# Interface substitutions in a nanobody designed against PhoU

The target is the phosphate transport system regulatory protein PhoU from *Sphingomonas*.

Target sequence: MTDDPLLLRLGQELDYARRMLDAMGDDLCSDPAVVMRHETALQTVDIAGQMLGHIATVIRSSRREEAVELIGMGDLKARLTRRSLG

Starting nanobody, numbered sequentially along the chain: QVQLVETGGGLVQPGGSLRLSCAASGFDFSDYGMGWARQVPGKGLEWVSYIRSGGRAVYQDSVKGRFTISRDNAKSTVYLQMNSLKPEDTAVYYCATSTFDPGTLGTKSSWGQGTQVTVSS

The two are predicted to dock like this:
């Protein structure tokens, strides 16, 4: 883990946001009518939460390039490794 | 690439039980919700059950109390335990999930090949 207190606190805030989305998703998922009509939206809540969790893990890591390589979400990994300034 | 392979279908008498399995690969299974849908002959595709990445499950009303969805993240497998089966449960059952599609930067639904369940005397 990094020893930068700001980066540790940023990771914590991302985890809070992930947990808020997870709680919202559990609440929505408890209603079968919502799942039947809005299952794609419910999966999007899960995906967004997963992205926040992966980003939090990278931010807290002392070896960020290694942490990015362990991300299972291929699109997120690709965006995090892209060279934009060349 | 995402692969979903259903097994466990077959012929069973009314009141019987079957357990469907869906082996998943090509994505980080523990991060994604998983679902079961079925194609009833002569009707459209309908959702049966859904389980979130964290394990919260939901069921359509006609199967609630009879079917149980579960997941084993260590085996990258989702299950559907079907009890008290009825002739109207006869269908092809599909496992499904949505992941990122790198070509569109959006979600992409993936489905297995399906497994036939037939409930008949």
């Amino acid at each position: 883990m990094t020893d930068d207190p700001l980066l540790l606190r940023l990771g914590q805030e991302l985890d809070y946001a992930r947990r808020m989305l997870d709680a919202m998703g559990d609440d929505l998922c408890s209603d079968p009518a919502v799942v039947m009509r809005h299952e794609t939206a419910l999966q999007t809540v899960d995906i967004a939460g997963q992205m926040l969790g992966h980003i939090a893990t990278v931010i807290r890591s002392s070896r960020r390039e290694e942490a990015v390589e362990l991300i299972g979400m291929g699109d997120l990994k690709a965006r995090l490794t892209r060279r934009s300034l060349g | 690439q995402v692969q979903l392979v259903e097994t466990g279908g077959g012929l069973v008498q009314p009141g019987g039980s079957l357990r469907l399995s869906c082996a998943a690969s090509g994505f980080d299974f523990s991060d994604y919700g998983m679902g079961w849908a079925r194609q009833v002959p002569g009707k459209g595709l309908e959702w049966v059950s859904y389980i979130r990445s964290g394990g919260r499950a939901v069921y359509q009303d006609s199967v609630k109390g009879r079917f149980t969805i579960s997941r084993d993240n260590a085996k990258s497998t989702v299950y559907l335990q079907m009890n008290s089966l009825k002739p109207e449960d006869t269908a092809v059952y599909y496992c499904a999930t949505s992941t990122f599609d790198p070509g569109t930067l959006g979600t992409k639904s993936s489905w297995g090949q399906g497994t036939q369940v037939t409930v008949s005397s």

All structures, and all judgments of whether binding rises, falls or holds steady, are computed rather than measured.

## Thr97→Arg + Phe100→Leu

In the nanobody's CDR3, Thr97 hydrogen-bonds to PhoU Gln43, and Phe100 rests against PhoU Ile47 and Met51. Replacing both is predicted to diminish binding, so the starting design remains the current lead. The mutant has no reliable modelled pose. Arginine may be too long for the threonine site, but the two effects cannot be separated.

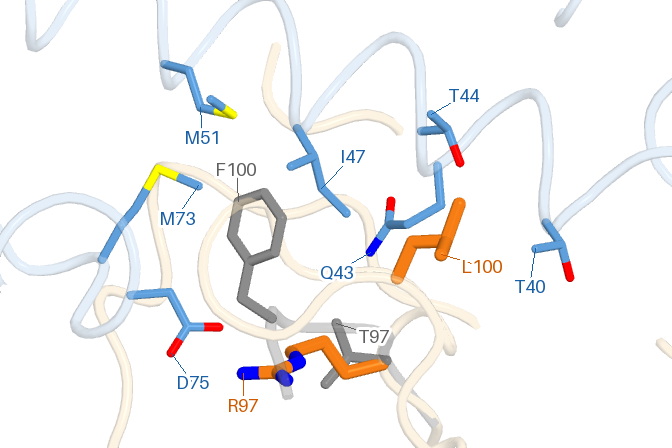
Thr97→Arg + Phe100→Leu overlaid on the earlier pose, with old side chains gray, new ones orange and PhoU residues, including Gln43, Ile47 and Met51, blue. These views use one predicted model apiece and draw its polar contacts as dashes; some don't hold up in repeat predictions, and the text doesn't count them.

## Asp28→Glu + Arg52→Gln

Asp28 of CDR1 touches PhoU Gly72, while Arg52 of CDR2 forms salt bridges with PhoU Asp22, Asp26 and Asp46. This mutant underperforms in silico and is dropped. Its placement is uncertain, although neutral glutamine would plausibly be a poor partner for the clustered aspartates.

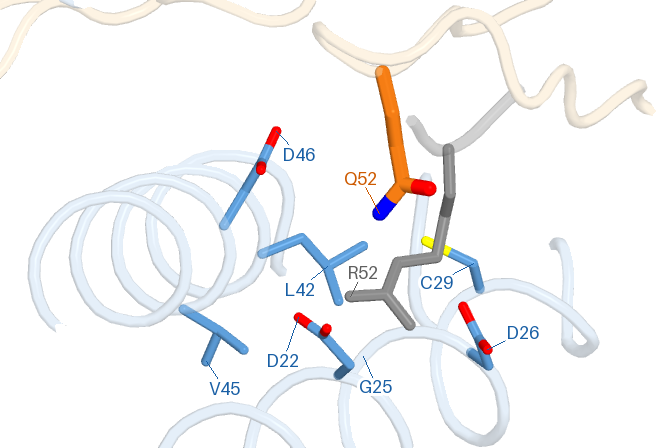
Arg52→Gln beside PhoU Asp22, Asp26 and Asp46.

## Gly33→Leu

Gly33 of CDR1 hydrogen-bonds through its backbone to PhoU Gln43. The predicted effect of leucine is negative, and glycine stays. No dependable pose emerges; a backbone this close to the target helix may leave little room for a side chain.

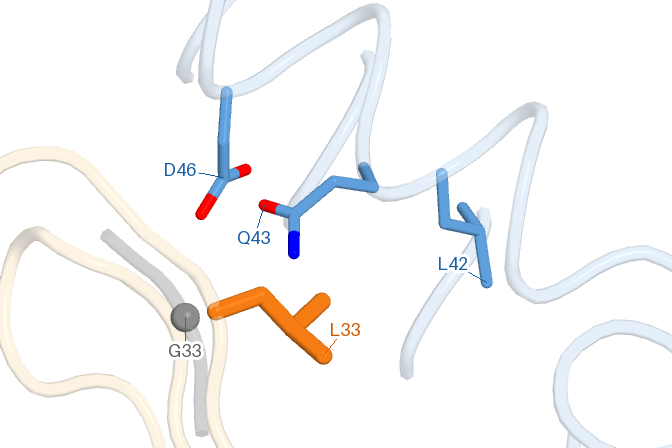
Gly33→Leu near PhoU Leu42, Gln43 and Asp46.

## Arg56→Glu

Arg56 of CDR2 lies against PhoU Cys29. Reversing its charge is predicted to be damaging, leaving the current lead unchanged. The new contacts cannot be assigned, but repulsion from nearby PhoU Asp26 is a reasonable explanation.

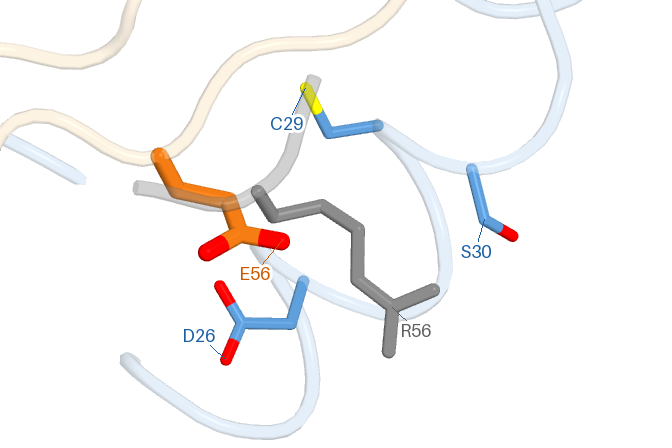
Arg56→Glu with PhoU Asp26, Cys29 and Ser30.

## Asp31→Asn + Tyr59→Val

The nanobody's Asp31 contacts PhoU Gln50 and hydrogen-bonds to PhoU His54, whereas its Tyr59 only grazes PhoU Pro32. Together, the substitutions are predicted to boost binding, and the mutant becomes the current lead.

Asn31 keeps the bond to His54, adds one to the backbone of PhoU Gly72 and meets PhoU Met73. Val59 remains marginal to the interface. Elsewhere in CDR2, the Ser53 backbone gains a hydrogen bond to PhoU Asp46 as Tyr50 loses its own. Unlike aspartate, asparagine has a side chain that donates hydrogen bonds, which may suit the target's loop, although neither substitution can be credited alone.

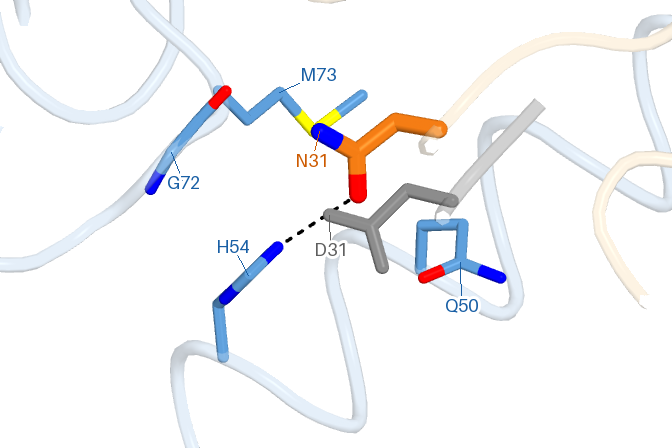
Asp31→Asn among PhoU Gln50, His54, Gly72 and Met73.

## Asn31→Met + Gly33→Thr

In CDR1, Asn31 hydrogen-bonds to PhoU His54 and Gly72, and the Gly33 backbone to PhoU Gln43. The predicted effect of replacing both is strongly negative, and the mutant is set aside. It cannot be placed reliably. Methionine lacks the bonding amide and threonine may crowd the helix, so either could contribute.

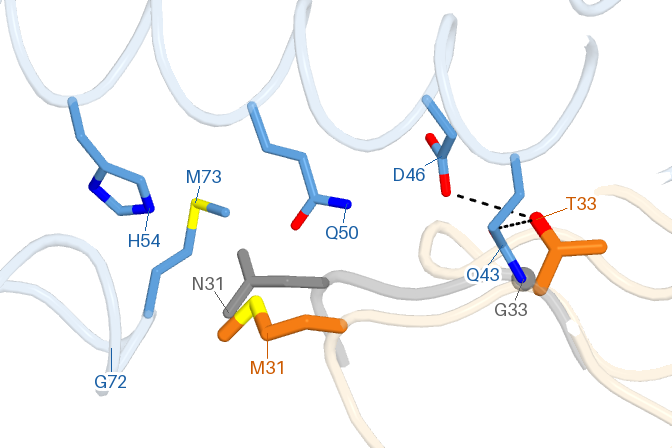
Asn31→Met + Gly33→Thr near PhoU Gln43, His54 and Gly72.

## Tyr50→Gln + Arg56→Asn

Tyr50 of CDR2 covers PhoU Val35, Glu39 and Leu42 and hydrogen-bonds to PhoU Gln43. Arg56, also in CDR2, leans on PhoU Asp26 and Cys29. The mutant falls far short of the current lead in silico. With no trustworthy pose, one can only infer that the smaller amides replace neither the ring's broad surface nor the arginine's reach and charge.

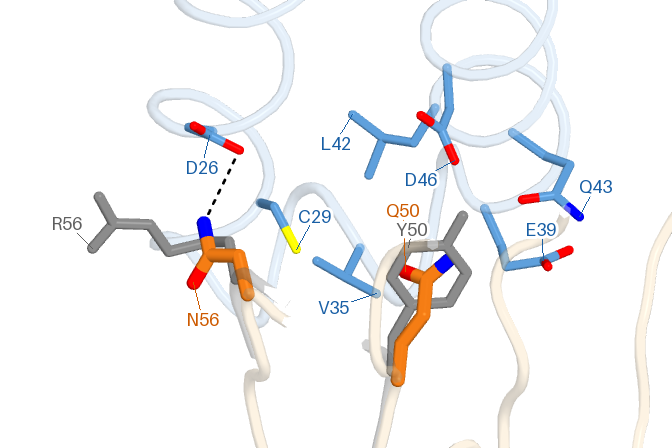
Tyr50→Gln + Arg56→Asn with PhoU Asp26, Cys29, Val35 and Leu42.

## Arg52→Asp + Thr97→Gln

Besides its salt bridges, the nanobody's Arg52 bonds to the backbone of PhoU Asp22 and lies along PhoU Gly25 and Cys29. Thr97 of CDR3 bonds to PhoU Gln43. This pair of substitutions is predicted to be severely damaging and is discarded. The binding mode is unresolved, but placing a carboxylate among the target's aspartates is probably repulsive, whatever the glutamine contributes.

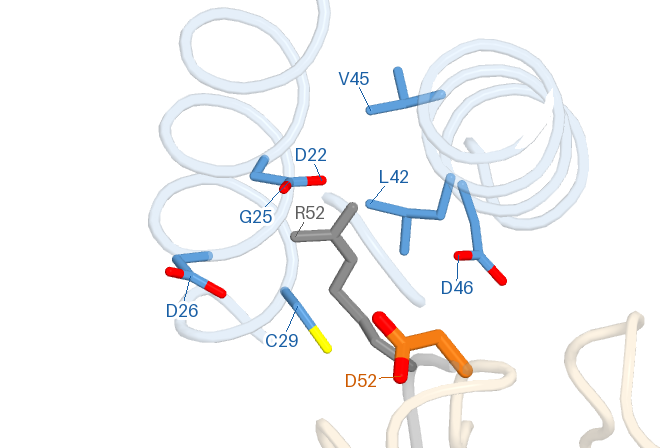
Arg52→Asp beside PhoU Asp22, Asp26 and Asp46.

## Tyr50→Leu + Arg52→Asn

Within CDR2, Tyr50 meets the patch around PhoU Val35 and Leu42, and Arg52 engages the target's aspartate cluster. Predicted binding diminishes sharply with these substitutions, so the current lead stands. No convincing pose is found. Leucine is hydrophobic but has no hydroxyl, and asparagine is short and neutral, so both sets of contacts may suffer.

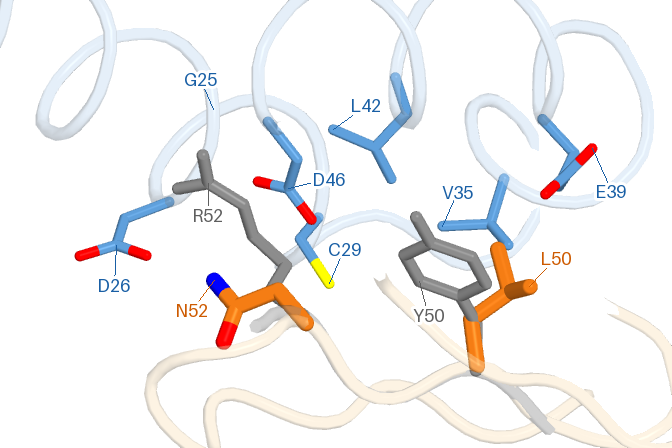
Tyr50→Leu + Arg52→Asn overlaid on the earlier pose, with PhoU Asp26, Val35, Leu42 and Asp46.

## Ser98→Asp

Ser98 of CDR3 touches PhoU Gln43 and hydrogen-bonds to it through the nanobody backbone. Aspartate is predicted to be advantageous and is carried forward in the current lead. Asp98 preserves these interactions and also reaches PhoU Thr40, forming a new hydrogen bond. The longer side chain probably helps by accepting that bond from the threonine hydroxyl. Even on a target face rich in acidic residues, a negative charge can apparently be useful where it has a local partner.

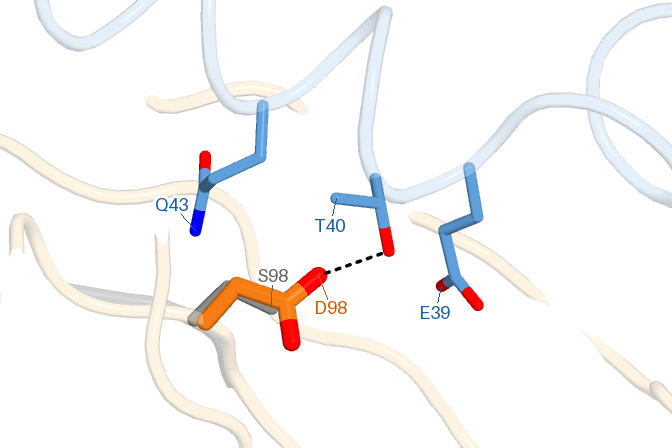
Ser98→Asp with PhoU Glu39, Thr40 and Gln43.

## Gly103→Glu

Gly103 of CDR3 makes no persistent contact with PhoU. The glutamate mutant underperforms markedly in silico and is not kept. Glu103 likewise finds no steady partner, although the nanobody's Arg56 gains a salt bridge to PhoU Asp26. These contacts do not explain the decline.

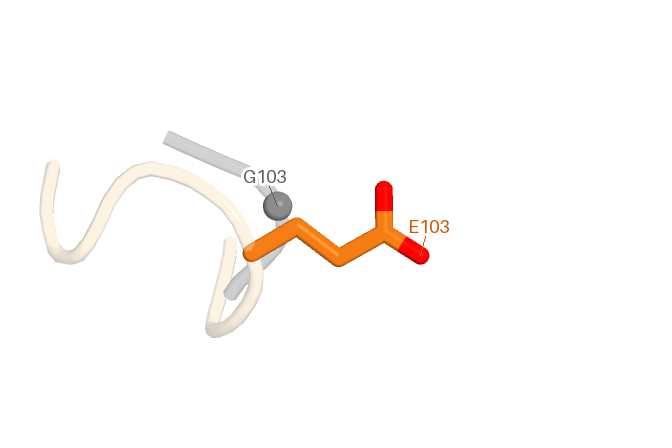
Gly103→Glu, with no PhoU residue close enough to be drawn.

## Arg52→Gln

The nanobody's Arg52, which pairs with PhoU Asp22, Asp26 and Asp46, is here replaced on its own. Glutamine is predicted to diminish binding greatly, and arginine is retained. Although the mutant lacks a reliable pose, it isolates this position: a polar side chain seems insufficient without arginine's charge and length.

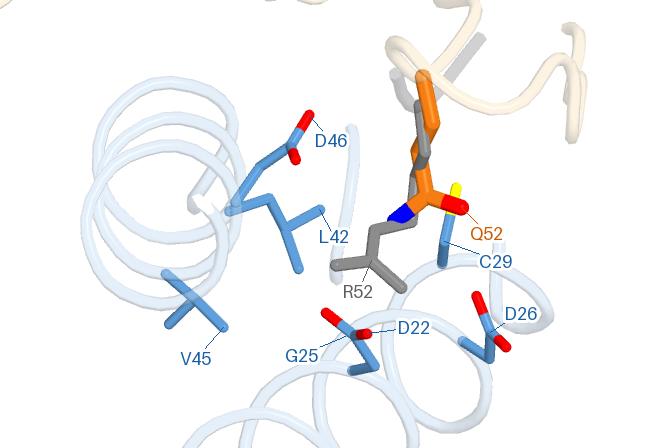
Arg52→Gln near PhoU Asp22, Asp26, Cys29 and Asp46.

## Tyr50→Arg + Arg52→Gly

In CDR2, Tyr50 sits against PhoU Val35, Glu39 and Leu42, while Arg52 bridges the target's aspartates. The predicted effect is strongly negative, and the current lead is unchanged. The mutant's orientation is uncertain. An arginine at position 50 apparently cannot stand in for the one removed, and it may also suit the partly hydrophobic patch poorly.

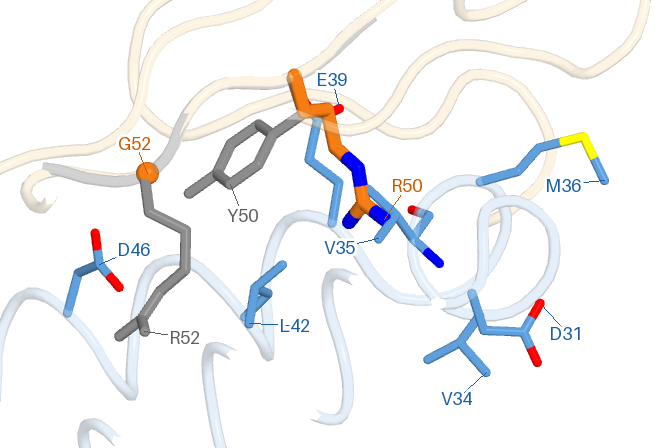
Tyr50→Arg + Arg52→Gly overlaid on the earlier pose, with PhoU Val35, Glu39, Leu42 and Asp46.

## Val59→Ala

Val59 of CDR2 makes only glancing contact with PhoU Pro32. Trimming it to alanine is predicted to be damaging, so valine stays. Ala59 still brushes Pro32, but the nanobody's Ser53 loses a hydrogen bond to PhoU Asp46. The effect may therefore be indirect, acting through the positioning of CDR2.

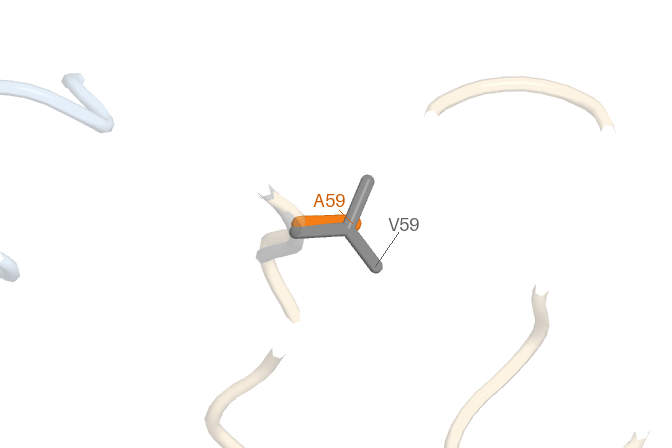
Val59→Ala, with no PhoU residue near enough to be shown.

## Arg52→Asp + Phe100→Trp

The nanobody's Arg52 occupies the target's acidic cluster, and its Phe100 rests on PhoU Ile47. In silico, this mutant underperforms by a wide margin and is dropped. It yields no dependable pose. Charge reversal at position 52 could account for the loss, leaving the effect of tryptophan unknown.

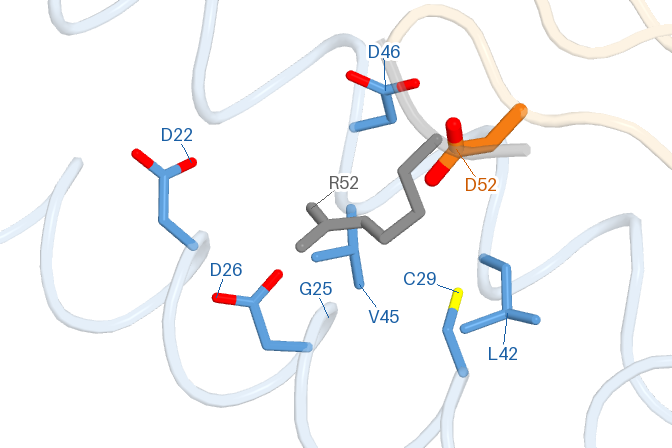
Arg52→Asp with PhoU Asp22, Gly25, Asp26 and Asp46.

## Phe100→Ile + Gly103→Glu

In CDR3, Phe100 contacts PhoU Ile47, while Gly103 has no lasting partner. The combination is predicted to boost binding and becomes the current lead.

Ile100 fits against PhoU Gln43, Thr44 and Ile47. Glu103 lies along PhoU Arg79 and forms a salt bridge with PhoU Arg82. Between them, the nanobody's Pro102 gains contact with PhoU Met51 and Arg79, while its Asp98 loses packing against Gln43 but keeps the backbone bond.

Because Gly103→Glu alone is predicted to be severely damaging, its effect depends on context. The smaller, branched isoleucine may let the loop settle so that glutamate reaches the target's arginines. Isoleucine is not tested alone, so its separate contribution is unknown.

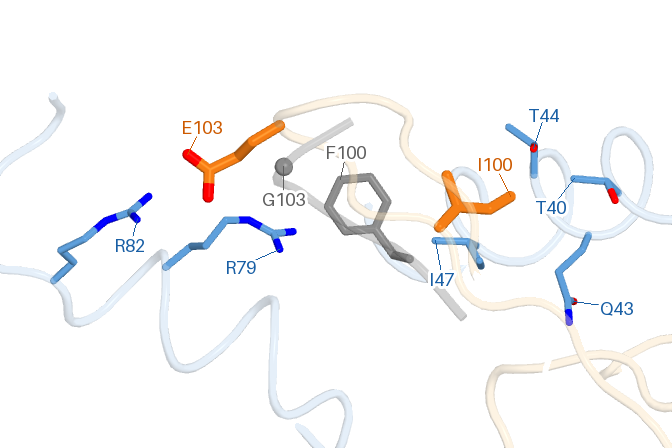
Phe100→Ile + Gly103→Glu with PhoU Gln43, Thr44, Ile47, Arg79 and Arg82.

## Asp31→Asn + Tyr59→Val + Ser98→Asp + Phe100→Ile + Gly103→Glu

The best design overall carries these substitutions. It far outperforms the starting nanobody in silico, and its interface is modelled with confidence.

Final sequence: QVQLVETGGGLVQPGGSLRLSCAASGFDFSNYGMGWARQVPGKGLEWVSYIRSGGRAVVQDSVKGRFTISRDNAKSTVYLQMNSLKPEDTAVYYCATDTIDPETLGTKSSWGQGTQVTVSS

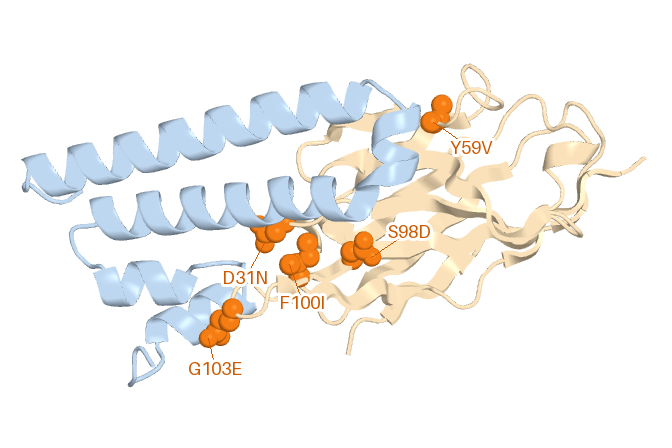
The final complex, with PhoU pale blue, the nanobody pale orange and the side chains that differ from the start as orange spheres.

## What the predictions favor against PhoU

The clearest preference is for arginine at nanobody position 52, facing PhoU Asp22, Asp26 and Asp46, with Arg56 adding positive charge nearby. Alongside these, the nanobody's Trp47, Tyr50 and Val58 supply aromatic and aliphatic surface for the patch around PhoU Val35, although none is tested in isolation. PhoU Gln43 is held by hydrogen bonds from the nanobody's Thr97 and the backbones of its Gly33 and Asp98, with aspartate favored over serine, probably because it also reaches PhoU Thr40.

Toward the edges, the predictions favor the nanobody's Asn31, an amide facing the target's Gly72 loop, together with Val59. They also favor a branched hydrophobic Ile100 against PhoU Ile47, combined with an acidic Glu103 directed at PhoU Arg82.

In the nanobody, the predictions argue against replacing Arg52, making position 56 acidic, adding bulk at Gly33, shrinking Val59 to alanine, or introducing Glu103 while Phe100 remains. Replacing Tyr50 or Thr97 also looks unfavorable, though that evidence comes only from combined substitutions.